The DUF433 domain-containing protein from Haloferacales presents a binder with a problem of mixed charge. The site combines helices rich in glutamate with loops that carry arginine, glycine and a few hydrophobic side chains. An antibody that covers it must strip water from charges of both signs, and from exposed backbone, and offer them suitable partners in return.

The target sequence is: MSVTIPVVSTPNVLGGKPRVEGTRVGVHQVGSLVREHDWSTAAVAEEFGLTADEIDAAIEYYESNPDEMEAIAAEADATRDRLTDVSRAP

The starting antibody Fv is: VH: EVQLVQSGAEVKKPGASVKVSCKASGYTFTGYTMHWVRQAPGQGLEWIGGINLRNGDAFYRRKFQGRVTMTADTSTSTVYMELSSLRSEDTAVYYCARGMIGSHDFDYWGQGTLVTVSS VL: DVQVTQSPSSLSASVGDRVTITCRSSESVYDDFYDNDFSWYLHKPGKAPQLLIYEISTRASGVPDRFSGSGSGTDFTLTISSLQPEDFATYYCQQGWGRTATFGQGTKVEIK

Here is the predicted structure of the unmutated complex.
């Protein structure tokens, strides 16, 4: 059986962020777990019930779209930094 | 149209087991997760666990680990939840609910199954 | 397990009132990139729960505009901008964490 595992972006799913088709698992989520948090691809696949092909497609997109991934990361960091600043403030 | 149809009400004695079924129709069964949520009289909703239907892997809230088993029959598009060593506090309405892989937003629910545990 | 505390446990309001329900989670949603796995449900006696809001702020299909969700980190809010008679129900928030999910204890909204 020939399977294409597309990465898709849909308004109103993950705010339009790229994801594995048929799931709410984001490409940035998979890529950062593997590349920034040292999860094995097997561990990510098991956690979310994804196939190896789905993981590979997500990582390929992550590495092929660094400007988009940086924008997603910057949005998350800005929110995290604002909340950290509130926590330090009296 | 998506439908989740559950088996009928059960009356059980303490120490027994109950197995509730949830038959799905109107969508590709193996593309989703299925979860079980209960509500005891006068209580809120309580998540019990779920099963990933892509790979058959079941996962349970720690409180229920060792007493609950979730299985699926893909040929009939049916999920089962079996709860053993029943106690009176297990009296509740049990719901199955569909979720997507990677999230816990339950968009379709079964009608509920009343399980009564009494002496 | 994640713990979710919902407030208030009940409230009374009149038709047309703005209603706000809050939830606080024991775990921040920022740390594991499982962002936005937070939802709100409506539950009426004798019926199955109904999904209202998912991914913190996205309304489910068919849910009226008067329902909105917001929040980040550990603090989340459901707002009903103009309460209607059909909004009498118990509302639950819910947070996912990895494979698991936790419901708040619920808020019963009574029409005055």
């Amino acid at each position: 059986m020939s399977v294409t595992i597309p990465v898709v972006s849909t308004p109103n799913v993950l705010g339009g962020k790229p994801r594995v088709e048929g799931t709410r698992v984001g490409v940035h989520q998979v890529g950062s777990l593997v590349r920034e948090h040292d999860w094995s691809t097997a561990a990510v696949a098991e956690e979310f019930g994804l196939t190896a092909d789905e993981i590979d497609a997500a990582i390929e997109y992550y590495e092929s779209n660094p400007d988009e991934m940086e924008a997603i990361a910057a949005e998350a960091d800005a929110t995290r930094d604002r909340l950290t600043d509130v926590s330090r403030a009296p | 149209e998506v439908q989740l149809v559950q088996s009928g009400a059960e009356v059980k004695k303490p120490g027994a087991s109950v197995k509730v079924s949830c038959k799905a129709s109107g969508y590709t069964f193996t593309g989703y997760t299925m979860h079980w949520v209960r509500q005891a009289p006068g209580q809120g909703l309580e998540w019990i666990g779920g099963i990933n239907l892509r790979n058959g892997d079941a996962f349970y809230r720690r409180k229920f680990q060792g007493r609950v088993t979730m299985t699926a029959d893909t040929s009939t598009s049916t999920v089962y939840m079996e709860l053993s060593s029943l106690r009176s506090e297990d009296t509740a309405v049990y719901y199955c609910a569909r979720g997507m892989i990677g999230s816990h937003d339950f968009d379709y629910w079964g009608q509920g199954t009343l399980v009564t545990v009494s002496s | 397990d994640v713990q979710v505390t919902q407030s208030p446990s009940s409230l009374s309001a009149s038709v047309g009132d703005r209603v706000t329900i809050t939830c606080r989670s024991s775990e921040s949603v920022y740390d594991d990139f499982y962002d936005n796995d937070f939802s709100w449900y409506l539950h009426k006696p004798g019926k199955a729960p109904q999904l209202l809001i998912y991914e913190i702020s996205t309304r489910a299909s068919g849910v009226p505009d008067r329902f909105s969700g917001s929040g980040s980190g550990t603090d989340f809010t459901l707002t009903i901008s103009s309460l209607q008679p059909e909004d009498f129900a118990t509302y639950y928030c819910q947070q996912g964490w990895g494979r698991t999910a936790t419901f708040g204890q619920g808020t019963k909204v009574e029409i005055k």

However plausible they look, the structures and binding effects described here are all predictions, with no measurement behind them. Binder residues carry H: or L: for the heavy or light chain, target residues have no prefix, and numbering is sequential along each chain.

In the starting model, CDR-H3 lies against T23 and R24, while H:D105 and L:E55 both form salt bridges with R24. H:R54 pairs with E54, and L:R99 hydrogen-bonds to the backbone of E46. This design begins as the best design so far.

## Variant 1: H:N55T and H:D107T

From what the model says, H:N55T with H:D107T likely has little effect on binding. Neither original residue holds a steady contact. The new threonine in CDR-H2 only grazes G49, and the one in CDR-H3 stays clear of the target. L:F33 loses its packing on Q29 at no evident cost. Neither edit is kept.

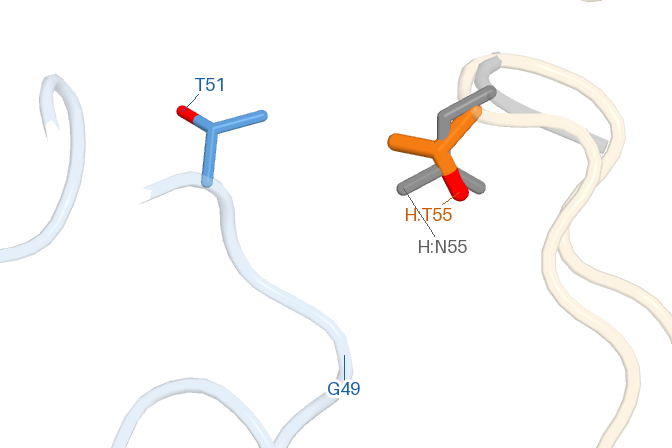
H:N55T near G49 and T51, with the old binder laid onto the new pose, the old side chain gray, the new one orange and target residues blue. Only one of the repeated predictions is pictured each time, with dashes for its possible hydrogen bonds; some don't hold up in repeat predictions, and the text doesn't count them.

## Variant 2: L:T58N

The predicted outcome for L:T58N, against the best design so far, is a wash. This CDR-L2 threonine has no lasting partner, and asparagine just brushes N12, probably too lightly to matter. L:F33 again leaves Q29, and the starting design stays.

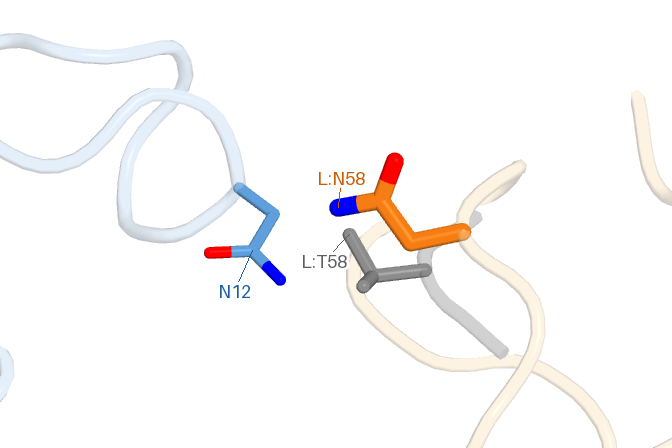
L:T58N beside target residue N12.

## Variant 3: H:R54V

Per the model, binding after H:R54V moves downward. The CDR-H2 arginine forms a salt bridge with E54, and valine has neither the charge nor the reach to replace it. The variant cannot be placed reliably on the target, so blaming the lost bridge is an inference from the starting structure. Arginine stays.

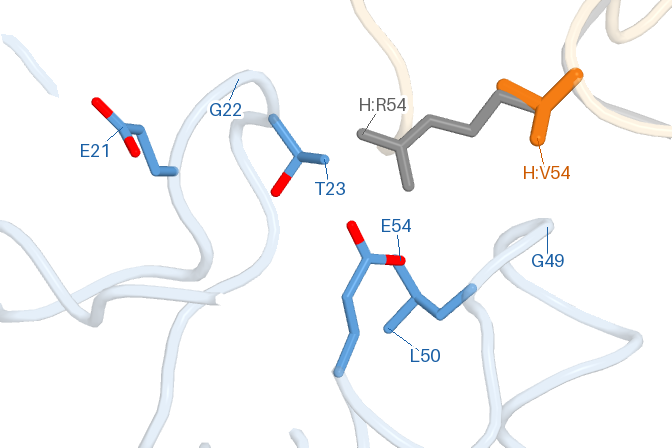
H:R54V laid onto the earlier design's pose, with E21, G49 and E54 among the surrounding target residues.

## Variant 4: L:Y30H

Introducing L:Y30H is expected to leave binding about where it is. The CDR-L1 tyrosine rests against T79 and L83, and its backbone hydrogen-bonds to R80. Histidine keeps that bond and leans on R80 instead. The pose shifts, L:F33 trades Q29 for W39, and L:R99 loses its bond to E46. Either ring seems acceptable here, and the edit is not kept.

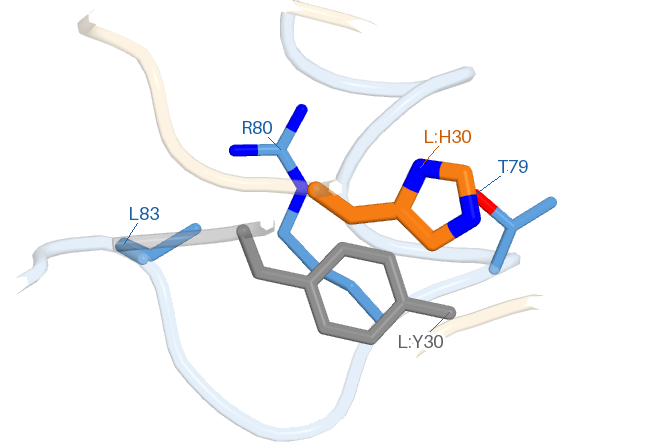
L:Y30H with target residues T79, R80 and L83.

## Variant 5: H:G102L and L:R99L

With H:G102L and L:R99L, predicted binding deteriorates sharply. The CDR-H3 glycine sits at the edge of contact with R24 and V25, where leucine may not fit. In CDR-L3, a leucine side chain cannot reproduce the arginine's hydrogen bond to the E46 backbone. No dependable pose emerges, and this variant alone cannot divide the blame. Both edits are dropped.

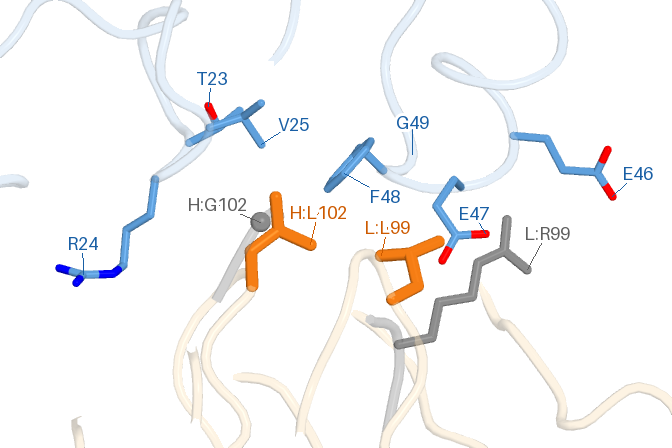
L:R99L and H:G102L, with target residues including R24, V25, E46 and E47.

## Variant 6: H:S103Y and L:R99T

When H:S103Y and L:R99T are modelled, the complex is destabilized. The small CDR-H3 serine lies against R24, where tyrosine may be too bulky, and threonine is probably too short to reach E46 as L:R99 does. The binder's placement is uncertain, and either edit could be responsible. Neither is carried forward.

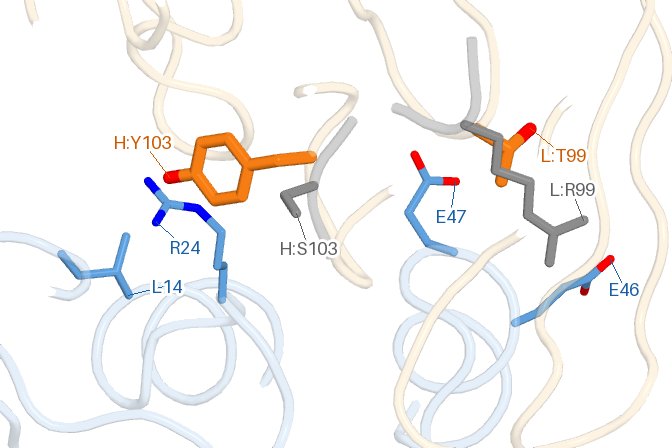
L:R99T and H:S103Y with target residues L14, R24, E46 and E47.

## Variant 7: H:S103D

The model suggests that H:S103D likely diminishes binding. An acid looks attractive where serine touches R24, but that arginine already pairs with H:D105 and L:E55. A carboxylate at this particular spot may repel its neighbours or shed water without forming a good salt bridge. There is no trustworthy pose to check this against, and serine stays.

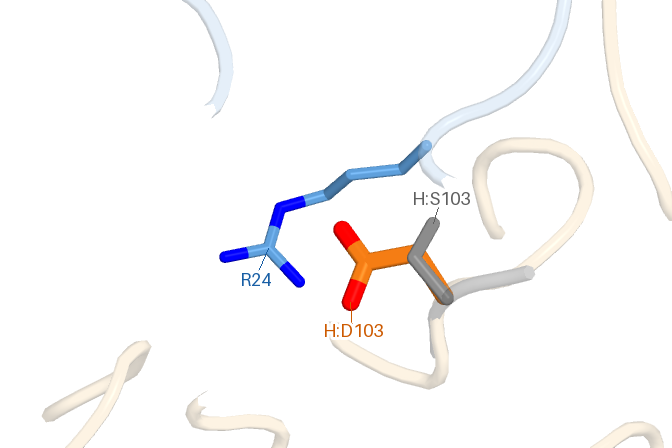
H:S103D beside target residue R24.

## Variant 8: H:I101V and L:R99N

The computed outcome for H:I101V with L:R99N is a loss. H:I101, in CDR-H3, packs against T23 and shares a backbone-to-backbone hydrogen bond with R24. Valine could keep that bond but offers less packing surface, while asparagine lacks the length and charge of L:R99. The new contacts are unresolved, the two effects cannot be separated, and both edits are set aside.

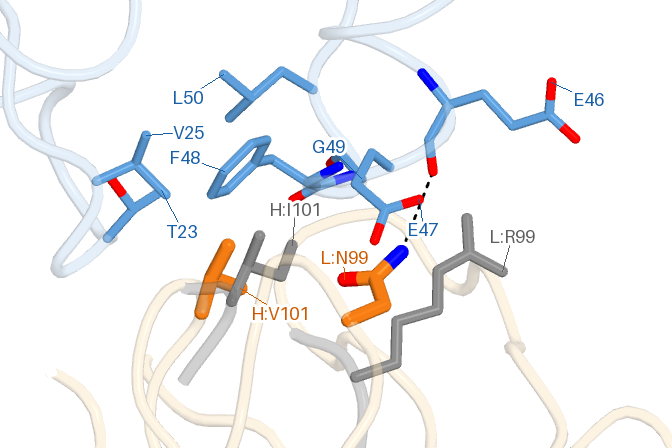
H:I101V and L:R99N, with target residues including T23, V25, E46 and E47.

## Variant 9: L:D35N

Modelled binding moves upward after L:D35N. The CDR-L1 aspartate has no steady contact, and asparagine only skims Q29. Around it, however, L:Y34 settles against H28, and L:W97 against L33 and E47, while H:M100 leaves T23 and L:F33 leaves Q29. The direct contact explains little, but removing a negative charge may let the light chain approach a largely acidic surface. This becomes the best design so far.

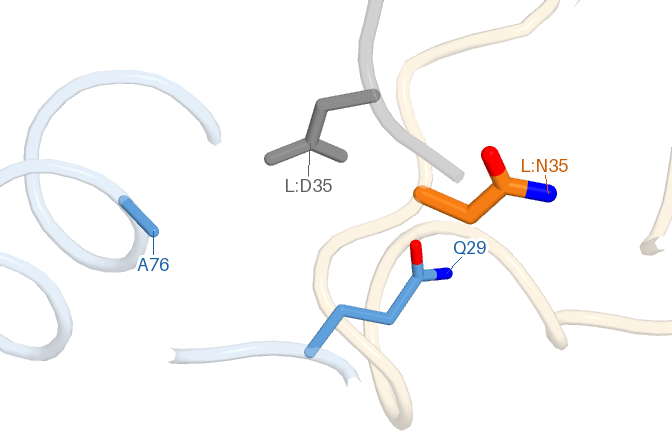
L:D35N with target residues Q29 and A76.

## Variant 10: L:D37E and L:I56W

Introducing L:D37E and L:I56W is predicted to raise binding. In CDR-L1, aspartate has no stable partner, whereas glutamate, one methylene longer, lies against R24 and forms a salt bridge with it. In CDR-L2, isoleucine grazes L83 and tryptophan makes no lasting contact.

The pose also shifts. H:N52 and H:R54 gain hydrogen bonds to the backbones of F48 and G49 respectively, while L:Y34 leaves H28 and L:W97 leaves L33 and W39. The new salt bridge is a tempting explanation, but neither edit is tested alone. Both join L:D35N in the best design so far.

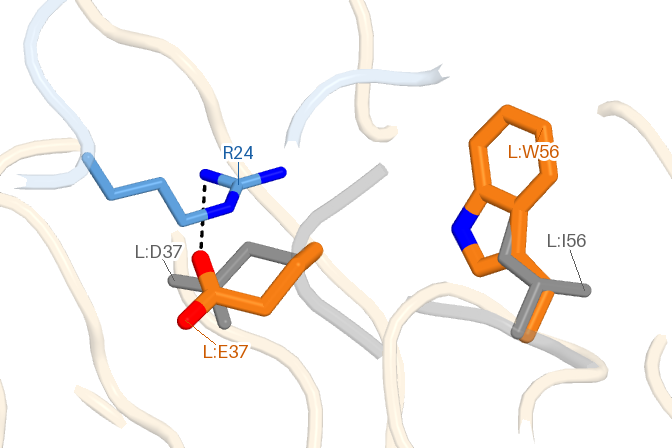
L:D37E and L:I56W with target residue R24, the old binder laid onto the new pose.

## Variant 11: L:R99L

For L:R99L, computed binding deteriorates severely. In the best design so far, this arginine forms a salt bridge with E47, which leucine cannot do, and the variant finds no convincing pose. Here the edit is isolated, which suggests that losing the arginine also contributes to the losses in variants 5, 6 and 8, although its contact in that background differs. Arginine is retained.

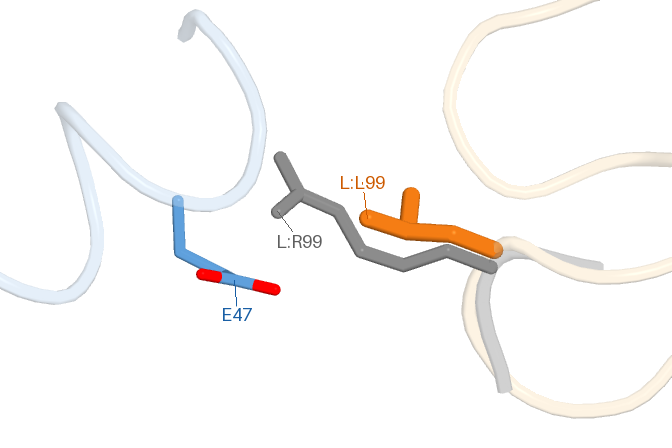
L:R99L near E47, with the variant laid onto the earlier design's pose.

## Variant 12: H:D57H

When H:D57H is modelled, the complex is stabilized. The CDR-H2 aspartate makes no steady contact, whereas histidine hydrogen-bonds to the backbone of E46. The edit plausibly helps both by supplying a donor and by removing a negative charge near E46 and E47. L:R99 gains packing against E47, while L:F33 loses W39. The edit is carried into the best design so far.

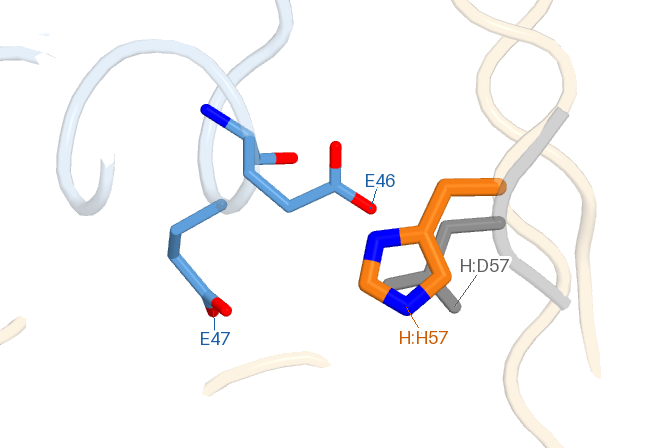
H:D57H with target residues E46 and E47.

## Variant 13: H:N55H and L:Y30E

By the model's account, H:N55H with L:Y30E likely weakens binding greatly. H:N55, idle at the start, now hydrogen-bonds to the E46 backbone and sits against G49, where a ring may fit poorly. L:Y30 now lies on A76 and R80, and glutamate gives up its aromatic surface. With no reliable pose, neither edit can be singled out, and both are dropped.

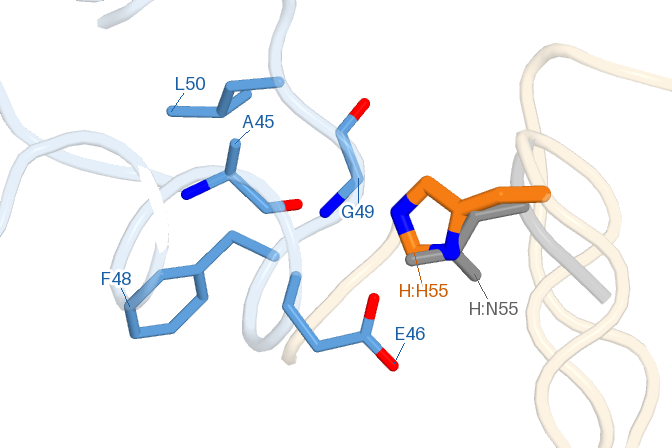
H:N55H laid onto the earlier design's pose, near target residues including E46, F48 and G49.

## Variant 14: H:R54N and L:F33S

The predicted result of H:R54N with L:F33S is a large loss. The arginine's contacts with G49 and E54 disappear. In CDR-L1, phenylalanine packs against L33 and H37 and bonds to Q29 through its backbone, whereas serine hydrogen-bonds to K17 and the L14 backbone. As the pose shifts, H:N52, H:N55 and H:H57 all lose their bonds to target backbone. Either edit could drive this, and neither is kept.

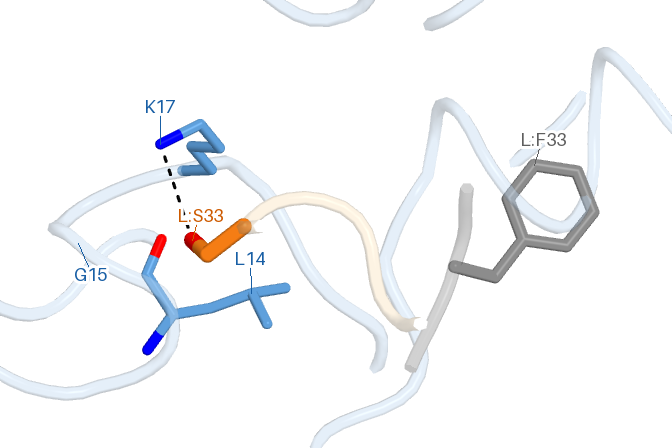
L:F33S with L14, G15 and K17, the old binder laid onto the new pose.

## Variant 15: H:M100P and L:D32Y

Per the model, binding falls steeply after H:M100P and L:D32Y. The CDR-H3 methionine stretches across G22, T23 and R24, while proline reaches only R24 and may distort the loop. In CDR-L1, aspartate brushes S32 and H37, and tyrosine only H37. The binder shifts, with H:N52 moving its hydrogen bond from F48 to G49, and H:R54 from G49 to E21. The two edits are not separated here, and both are discarded.

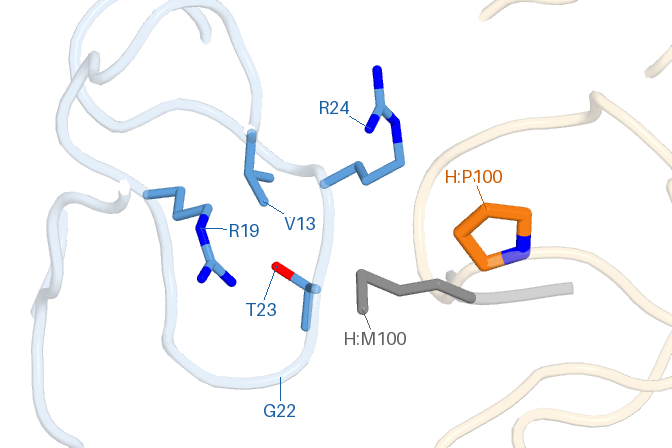
H:M100P with target residues V13, R19, G22, T23 and R24.

## Variant 16: H:R54N

Introducing H:R54N alone is expected to lower binding substantially. Asparagine still hydrogen-bonds to the G49 backbone, but loses the packing there and the salt bridge with E54. The pose shifts, separating H:H57 from E46, L:Y30 from R80 and L:Y54 from N12. Together with H:R54V, this suggests that the position needs length and positive charge. The edit could also account for variant 14 by itself, so the cost of L:F33S remains unknown. Arginine stays.

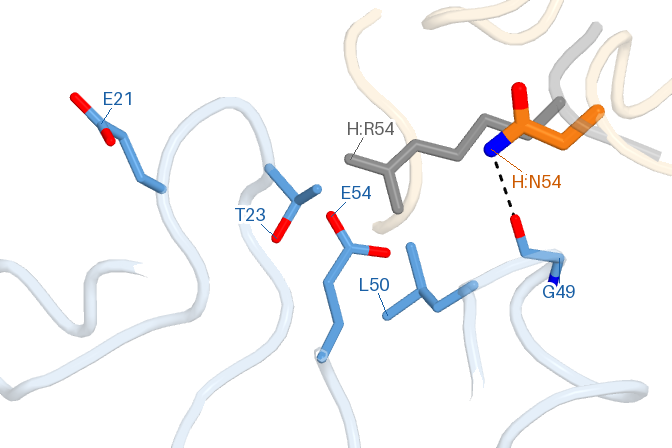
H:R54N with target residues including E21, G49 and E54.

## Variant 17: H:M100E

With H:M100E, predicted binding deteriorates heavily. Glutamate touches R24 without forming a salt bridge and gives up methionine's packing on G22 and T23. In the shifted pose, H:H57, L:Y54 and L:E55 lose their hydrogen bonds to target backbone. Proline loses the same packing, so a flexible, nonpolar side chain probably suits this loop better. The edit is not kept.

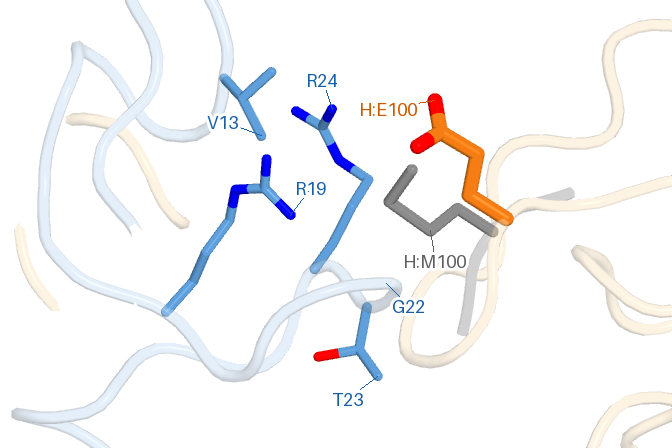
H:M100E with target residues V13, R19, G22, T23 and R24.

## What this target wants

The best design overall is variant 12, which carries L:D35N, L:D37E, L:I56W and H:D57H. It is predicted to bind far better than the start, with moderate confidence in the modelled interface.

Its sequence is: VH: EVQLVQSGAEVKKPGASVKVSCKASGYTFTGYTMHWVRQAPGQGLEWIGGINLRNGHAFYRRKFQGRVTMTADTSTSTVYMELSSLRSEDTAVYYCARGMIGSHDFDYWGQGTLVTVSS VL: DVQVTQSPSSLSASVGDRVTITCRSSESVYDDFYNNEFSWYLHKPGKAPQLLIYEWSTRASGVPDRFSGSGSGTDFTLTISSLQPEDFATYYCQQGWGRTATFGQGTKVEIK

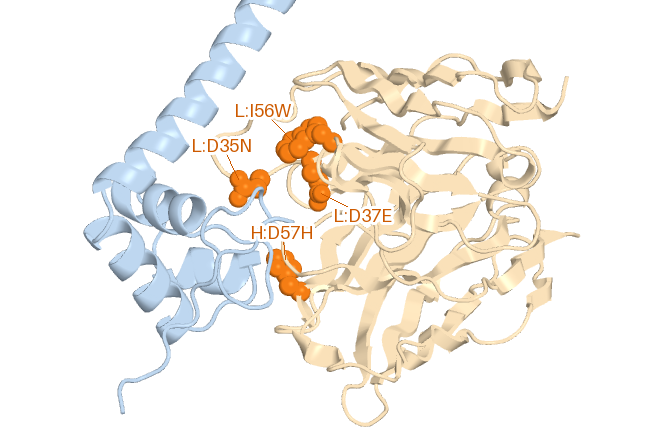
The whole final complex, with the target pale blue, the binder pale orange and side chains that differ from the start as orange spheres.

The predictions favor long, positive side chains facing the target's glutamates: H:R54 for E54 and L:R99 for E47. They also favor enclosing R24, with salt bridges from L:E37 and L:E55, nonpolar packing along its loop from H:M100 and H:I101, and a small neutral residue at H:103. Hydrogen-bond donors at H:52, H:55 and H:57 suit the backbone of E46 and F48. A neutral amide suits L:35, which in the final model bonds to Q29 and R24 and rests against L14. Aromatic rings at L:30 and L:33 cover helical surface, though the evidence that they are required is weaker.

The predictions argue against replacing either arginine with a shorter neutral residue and, more tentatively, against adding bulk at H:102 or H:103. They also discourage adding an acid merely because R24 is nearby. Carboxylates appear to suit positions from which they can form the salt bridge, whereas at H:57, H:100, H:103 and L:35 the models prefer a side chain without negative charge.